A minibinder against a DUF2958 domain-containing protein from Sphingobium

The starting design was a helical minibinder of 65 residues that sat on its target, a Sphingobium DUF2958 domain-containing protein, by way of its N-terminal loop and first two helices. Every structure and binding outcome here comes from prediction, and none was measured.

Target sequence: MDYTEVIRPADLALLEANWTEQLKVKGTNGEMDLTPVVKIFSPIGSATILVTEKDPDSGLSFGIVDLGFGSPEMGYLDLEEVLSVKLPGGLRMEQDLYWKADKTLSQYASEARRLQHLRA

Starting design: LINFGLIYAAYTGDDELFEEAKKHTEKFVKKHKGTEAGDIAAEILKEAKSPEEFKKFLEYLKKNQ

In silico complex, binder last:
């Protein structure tokens, strides 16, 4: 899959760099609470995804997913699958091109659990 | 592992999307064989019989969080 069809190349590179650096400290006290790099959203409905890191080889990614059904969740996701979903009317998930994170991932997750909704 | 496609298709009731999401999940299981993420995906596939059955499964998991 060509992830650059949806995600800016510079952001994709940062996601992959973040994965590589996190891998060095995974399972230790040095695990990083990264700030999300990209917001991916549905142009119809309220599905919103924030992503901090992406495996350059497999596309396995980490972030927060809120599909709009009151159950936001932090964890691993298959970014290829997310970007491959065919929405009604020929629409696809899109990157919010000018969005900037104002919290770390854990701060977003804590707020989302309290609100039952991801505010980004 | 968050099963975006299966969850989205289940809640929207889109049978075609649900079948596509199952195919993606099957590929994910093979690609990540022997990992925790792959094992979780394989267990999820056992529950992904239909959009309706998967939605019931998701509500069950939500109750037991």
């Amino acid at each position: 899959m060509d992830y650059t069809e949806v995600i800016r190349p510079a952001d994709l590179a940062l996601l992959e760099a973040n994965w590589t650096e996190q891998l060095k400290v995974k399972g230790t006290n040095g695990e990083m609470d990264l700030t999300p790099v990209v917001k991916i959203f549905s142009p119809i409905g309220s599905a919103t995804i924030l992503v901090t890191e992406k495996d350059p080889d497999s596309g396995l990614s980490f972030g927060i997913v809120d599909l709009g059904f009151g159950s936001p969740e932090m964890g691993y996701l298959d970014l290829e699958e997310v970007l491959s979903v065919k929405l009604p009317g020929g629409l696809r998930m899109e990157q919010d091109l000018y969005w900037k994170a104002d919290k770390t991932l854990s701060q977003y997750a804590s707020e989302a659990r309290r609100l039952q909704h991801l505010r980004a | 592992l968050i099963n975006f496609g299966l969850i989205y298709a289940a809640y929207t009731g889109d049978d075609e999307l649900f079948e596509e999401a199952k195919k993606h999940t099957e590929k994910f299981v093979k690609k990540h064989k022997g990992t925790e993420a792959g094992d979780i995906a394989a267990e999820i596939l056992k529950e992904a019989k239909s959009p309706e059955e998967f939605k019931k499964f998701l509500e069950y998991l939500k109750k037991n969080q």

The binder's Leu1 and Ile2 lay along a target strand, with a backbone hydrogen bond between Ile2 and target Tyr76. Helix 1 set Phe4, Ile7, Tyr8 and Tyr11 against hydrophobic side chains. Helix 2 ran from target Val85, past the acidic Glu81 and Asp78, to Leu60 and Ser58. Each mutant was built on the current lead and compared with it.

The first mutant had methionine in place of Phe4, which nestled among target Ile49, Val65, Leu67, Val82, Val85 and Met93. Predicted binding was reduced. No reliable pose emerged, perhaps because a flexible chain filled this hydrophobic pocket less well than the ring.

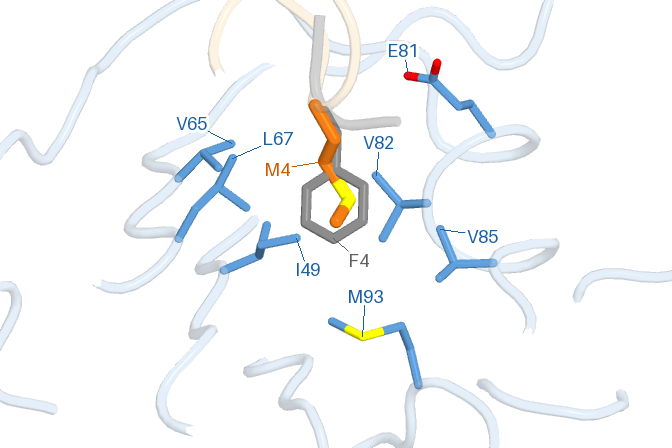
Methionine (orange) in place of Phe4 (gray), with target residues including Ile49, Val82 and Met93 in blue. Only one of the repeated predictions is pictured each time, with dashes for its possible hydrogen bonds; only those that persist from model to model count as bonds in the text.

Threonine in place of Leu17 came with methionine in place of Lys31. The leucine had rested on target Val85, and the lysine had hydrogen-bonded to the backbone of target Ser58. The modelled interaction got weaker. Thr17 only grazed target Val85 and Lys86, and Met31 made no lasting contact, so either loss could have been responsible.

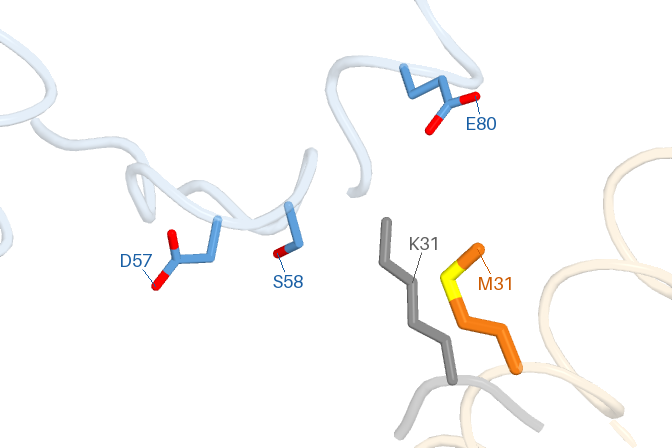
Methionine in place of Lys31, near target Asp57, Ser58 and Glu80.

The next mutant put aspartate in place of Leu1, which touched target Tyr76 and Leu77, and leucine in place of Tyr11, which touched target Phe69. It underperformed badly in silico and could not be placed with confidence. A carboxylate near target Asp78 and Glu81 may have been repelled, or the lost aromatic pairing may have mattered.

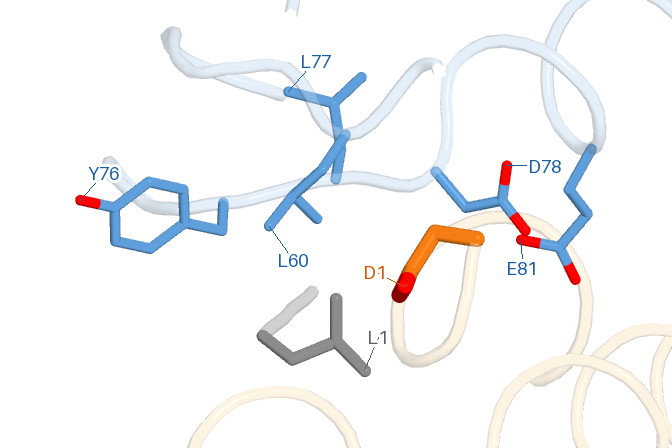
Aspartate in place of Leu1, overlaid on the earlier pose beside target Tyr76, Leu77 and Asp78.

In helix 3, proline went in place of Ala37 and threonine in place of Ile44, neither of which had steadily touched the target. Predicted binding was improved, and this mutant became the current lead. Pro37 lay against target Tyr76, while Thr44 stayed off the interface. Proline often stacks well on aromatic rings, a plausible explanation, although the edits were not tested separately.

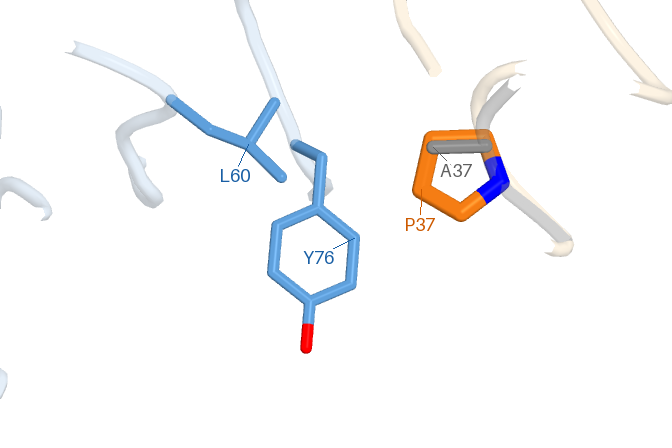
Proline in place of Ala37, with target Leu60 and Tyr76.

Glutamine was tried in place of Tyr8, whose ring in the current lead met target Leu67, Phe69 and Leu87. The edit was predicted to weaken binding greatly. Gln8 merely brushed that surface and binder Leu17 left target Val85, although binder Glu20 gained a salt bridge to target Lys86. The patch probably needed a broad nonpolar face, which an amide lacks.

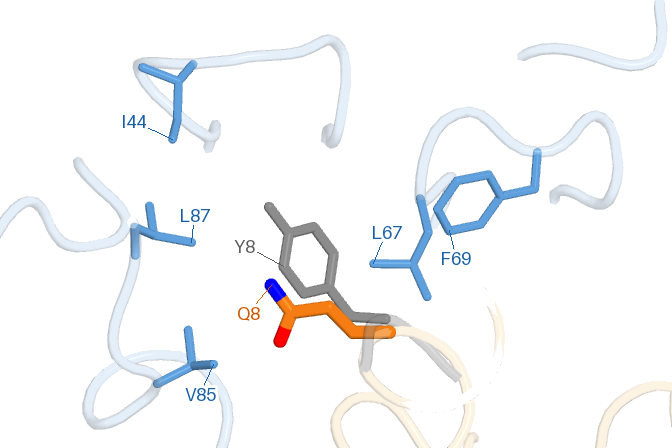
Glutamine in place of Tyr8, among target Leu67, Phe69 and Leu87.

Lysine in place of Gly5, whose backbone hydrogen-bonded to target Glu81, was paired with valine in place of Leu17, the partner of target Val85. The modelled interaction got much weaker. Lys5 kept the backbone bond, leaned on target Glu81 and Val85, and hydrogen-bonded to target Ser84, while Val17 lost contact. The added contacts may have been outweighed by crowding at position 5 or by the shorter reach of valine.

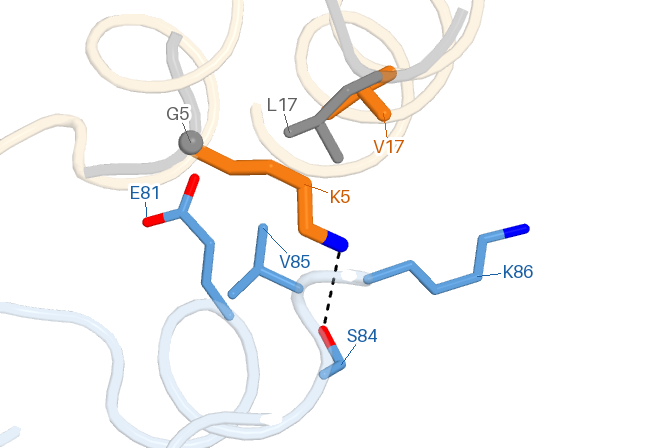
Lysine in place of Gly5 and valine in place of Leu17, with target Glu81, Ser84 and Val85.

Arginine in place of the binder's C-terminal Gln65, which had no stable target contact, was predicted to be harmless but brought no gain and was not kept. It only skimmed target Ser71, presumably too lightly to matter.

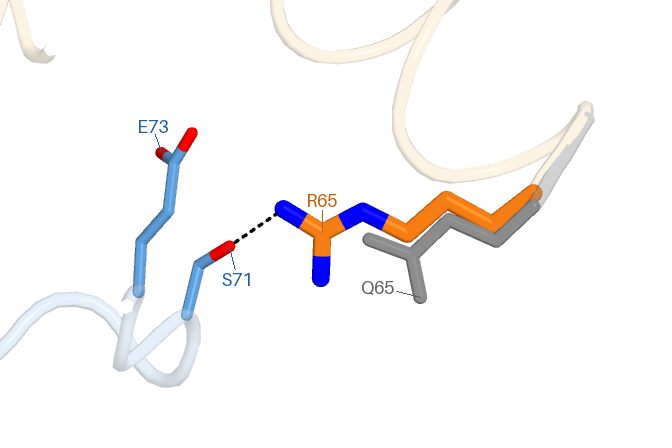
Arginine in place of Gln65, near target Ser71 and Glu73.

Another mutant had threonine in place of Ala21, which grazed target Glu81, and methionine in place of Phe28, which covered target Leu60 and Asp78. It underperformed in silico. Thr21 made no regular contact, and Met28 traded Leu60 for Glu81. Binder Lys31 gained salt bridges to target Asp78 and Glu80, but these apparently did not repay the packing lost at target Leu60, Met74 and Val85.

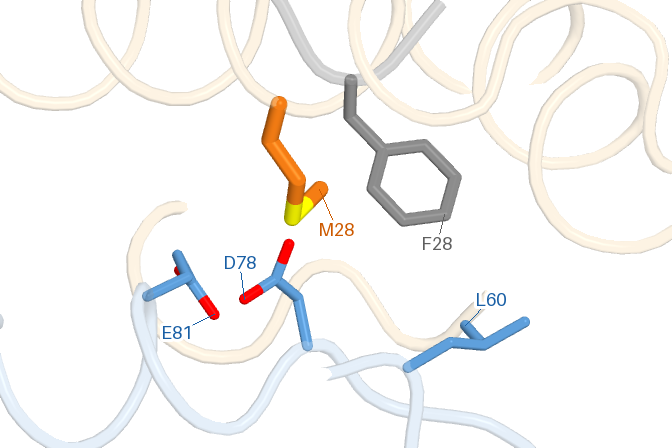
Methionine in place of Phe28, with target Leu60, Asp78 and Glu81.

Asparagine in place of Leu6, which lightly touched target Glu81, accompanied tyrosine in place of Lys31, the partner of target Ser58. Predicted binding was sharply reduced. Asn6 remained marginal, Tyr31 bonded to the backbone of target Asp57, and the backbone bond to target Tyr76 passed from binder Ile2 to Leu1. That slip along the strand may have been costly, though its cause was unclear.

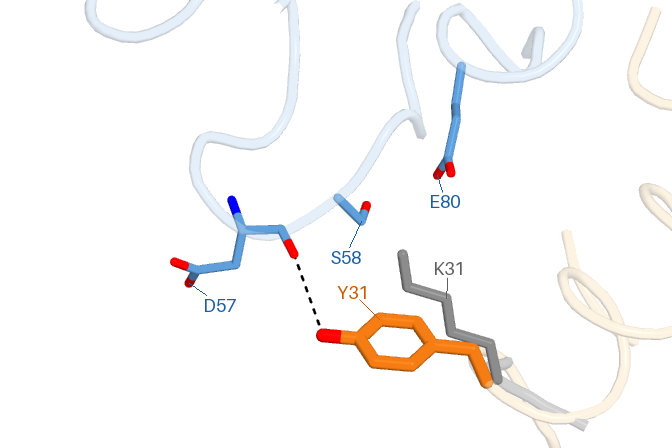
Tyrosine in place of Lys31, beside target Asp57 and Ser58.

Serine went in place of Phe4, the pocket residue, and histidine in place of Tyr11, the neighbour of target Phe69. The pair was predicted to be very harmful, and no dependable pose was found. A small polar serine would probably leave the pocket unfilled, though histidine may have contributed.

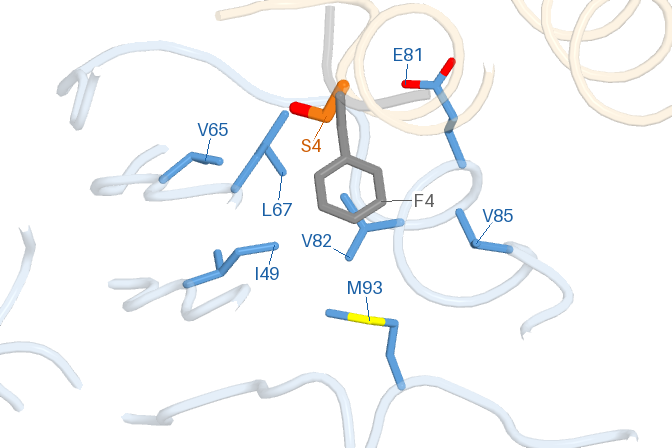
Serine in place of Phe4, with target Ile49, Val65, Val82 and Met93.

Tyrosine in place of Phe28, which lay on target Leu60 and Asp78, was combined with proline in place of Lys31, which bonded to target Ser58. The modelled interaction became far weaker. Tyr28 hardly reached Leu60, binder His32 came off it, and Pro31 had no steady partner. Proline may have distorted helix 2, and the added hydroxyl may also have fitted poorly.

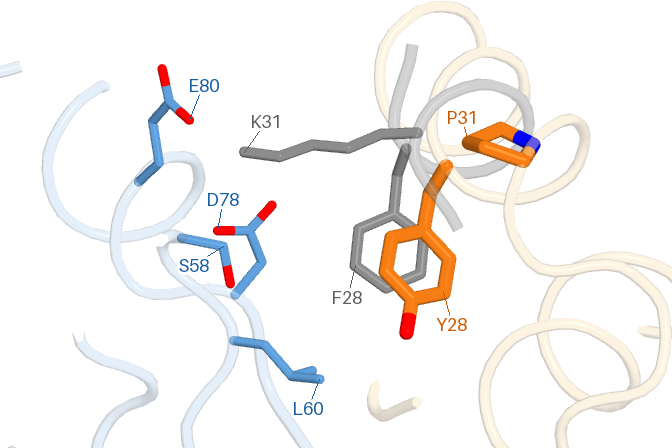
Tyrosine in place of Phe28 and proline in place of Lys31, near target Ser58, Leu60 and Asp78.

Next came glutamate in place of Leu17 and threonine in place of His24, which had rested on target Val85 and Glu81 respectively. Predicted binding was greatly reduced, with no trustworthy pose. Likely liabilities were a charge facing a nonpolar valine and a shorter, β-branched residue within the helix.

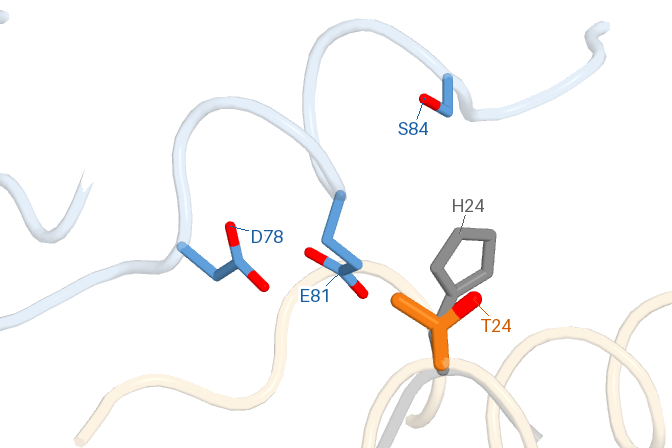
Threonine in place of His24, with target Asp78, Glu81 and Ser84.

Phenylalanine went in place of both Tyr8 and Tyr11, which together covered target Leu67, Phe69 and Leu87. This was predicted to weaken binding. Phe11 still met Phe69, but Phe8 shifted to target Val85 and Leu87, and binder His32 lost target Leu60. One or both hydroxyls may have helped position the rings, although neither had shown a hydrogen bond to the target.

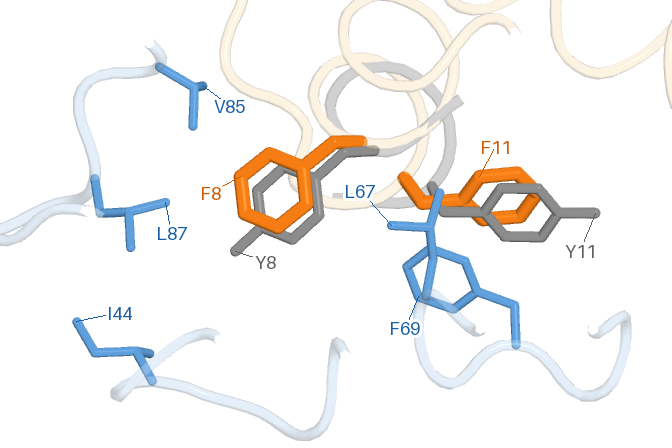
Phenylalanine in place of Tyr8 and Tyr11, among target Leu67, Phe69, Val85 and Leu87.

Lysine was put in place of Ile40, a helix 3 residue with no regular target contact. The mutant outperformed the current lead in silico and replaced it. Lys40 also stayed clear of the target, and binder Leu1 lost target Tyr76, so the contacts did not explain the gain.

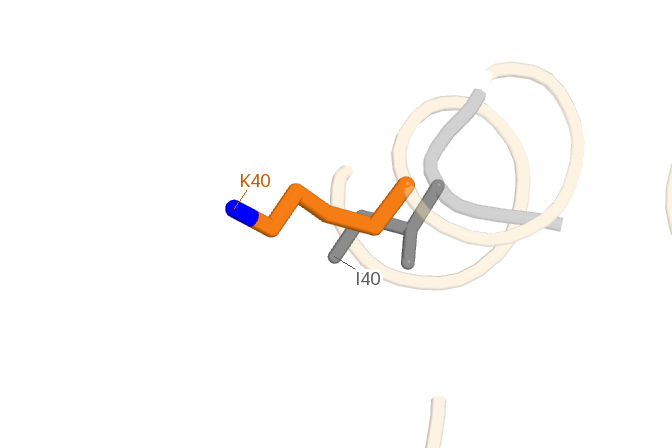
Lysine in place of Ile40, with no target residue close enough to show.

Methionine in place of Leu1, by then resting only on target Leu77, came with serine in place of Ile7, which touched target Leu67. The modelled interaction got stronger, and both edits were carried forward. Met1 spanned target Tyr76, Leu77 and Asp78, and binder Pro37 reached target Leu60. Ser7 barely met Leu67, and binder Lys31 lost its bond to target Ser58. Methionine's longer reach may have outweighed those losses, but neither edit was tried alone.

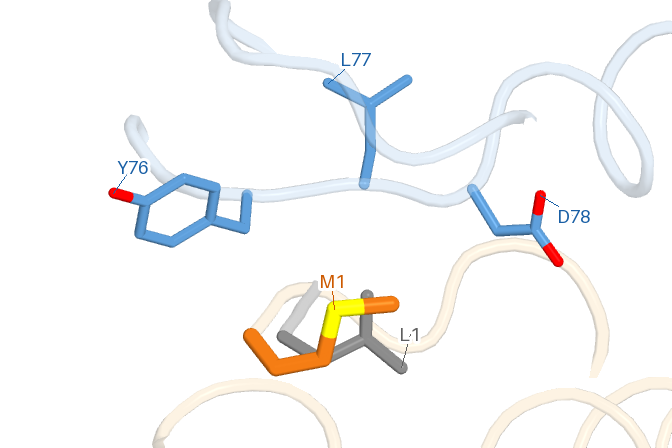
Methionine in place of Leu1, beside target Tyr76, Leu77 and Asp78.

Tryptophan in place of Phe4, in the pocket, was joined by tyrosine in place of Phe28, over target Leu60 and Asp78. The mutant underperformed by a wide margin in silico. Trp4 kept the same pocket partners, but binder Tyr28, His32 and Pro37 all lost Leu60, which binder Met1 picked up. The bulkier indole may have displaced the binder, or tyrosine may again have sat poorly on Leu60.

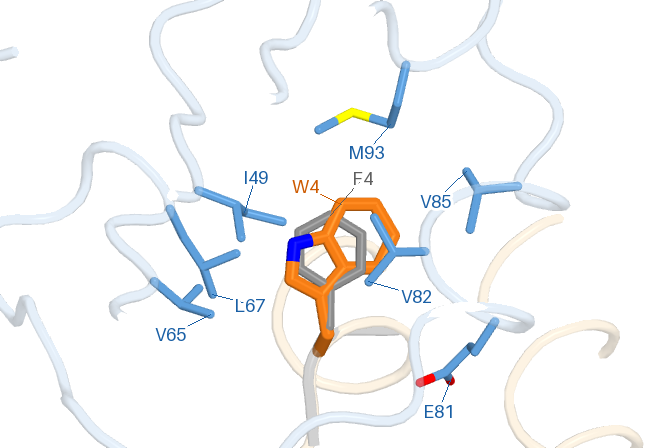
Tryptophan in place of Phe4, among target Ile49, Leu67, Val85 and Met93.

Histidine alone was tried in place of Phe4, amid the same nonpolar target side chains. It was predicted to be very harmful and gave no reliable pose. Burying its polar nitrogens without hydrogen-bond partners was probably unfavorable.

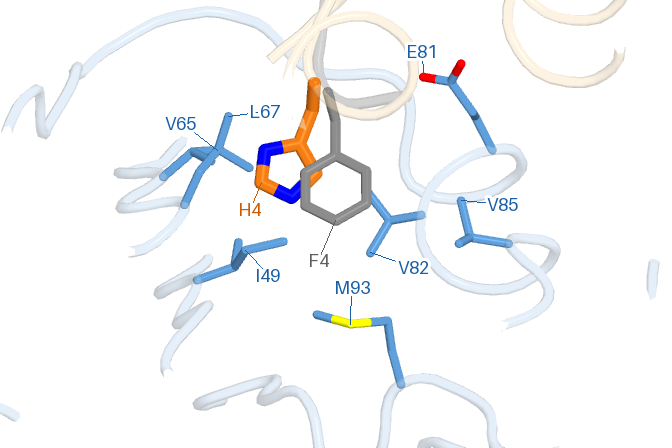
Histidine in place of Phe4, overlaid on the earlier pose with target Ile49, Val65, Val82 and Met93.

The best design carried Met1, Ser7, Pro37, Lys40 and Thr44. It far outperformed the starting design in silico, and its interface, which included a hydrogen bond from binder Lys62 to target Ser71, was predicted with confidence.

Final design: MINFGLSYAAYTGDDELFEEAKKHTEKFVKKHKGTEPGDKAAETLKEAKSPEEFKKFLEYLKKNQ

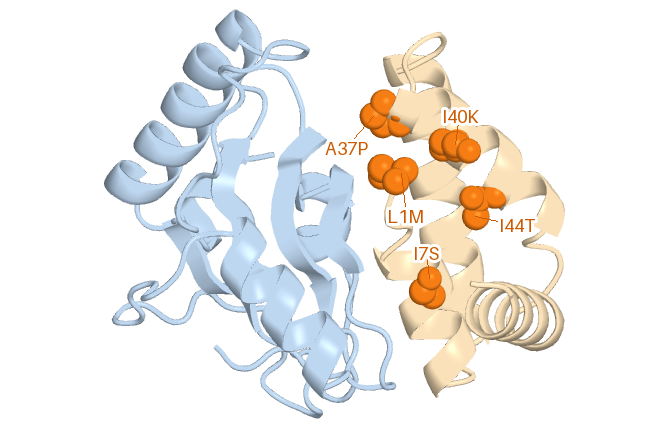
The final complex, with the target pale blue, the binder pale orange and side chains changed from the start as orange spheres.

On this target, the predictions favored phenylalanine at binder position 4, in the pocket lined by target Ile49, Val65, Leu67, Val82, Val85 and Met93. Mutants with a flexible, polar or larger residue there all fell behind. They also favored tyrosines at 8 and 11 over the patch around target Phe69, leucine at 17 against target Val85, and phenylalanine at 28 against target Leu60. Among these, only positions 4 and 8 were probed singly. Binder Gly5, His24 and Lys31 looked worth keeping on the evidence of paired edits, as did the backbone bond from the unedited Ile2 to target Tyr76.

Predicted gains came in mutants with methionine at 1 or proline at 37, both adding nonpolar contact around target Tyr76, and with lysine at 40, away from the interface. The predictions argued against trading hydrophobic packing for new polar contacts and, less certainly, against acidic residues at 1 or 17 and proline within helix 2.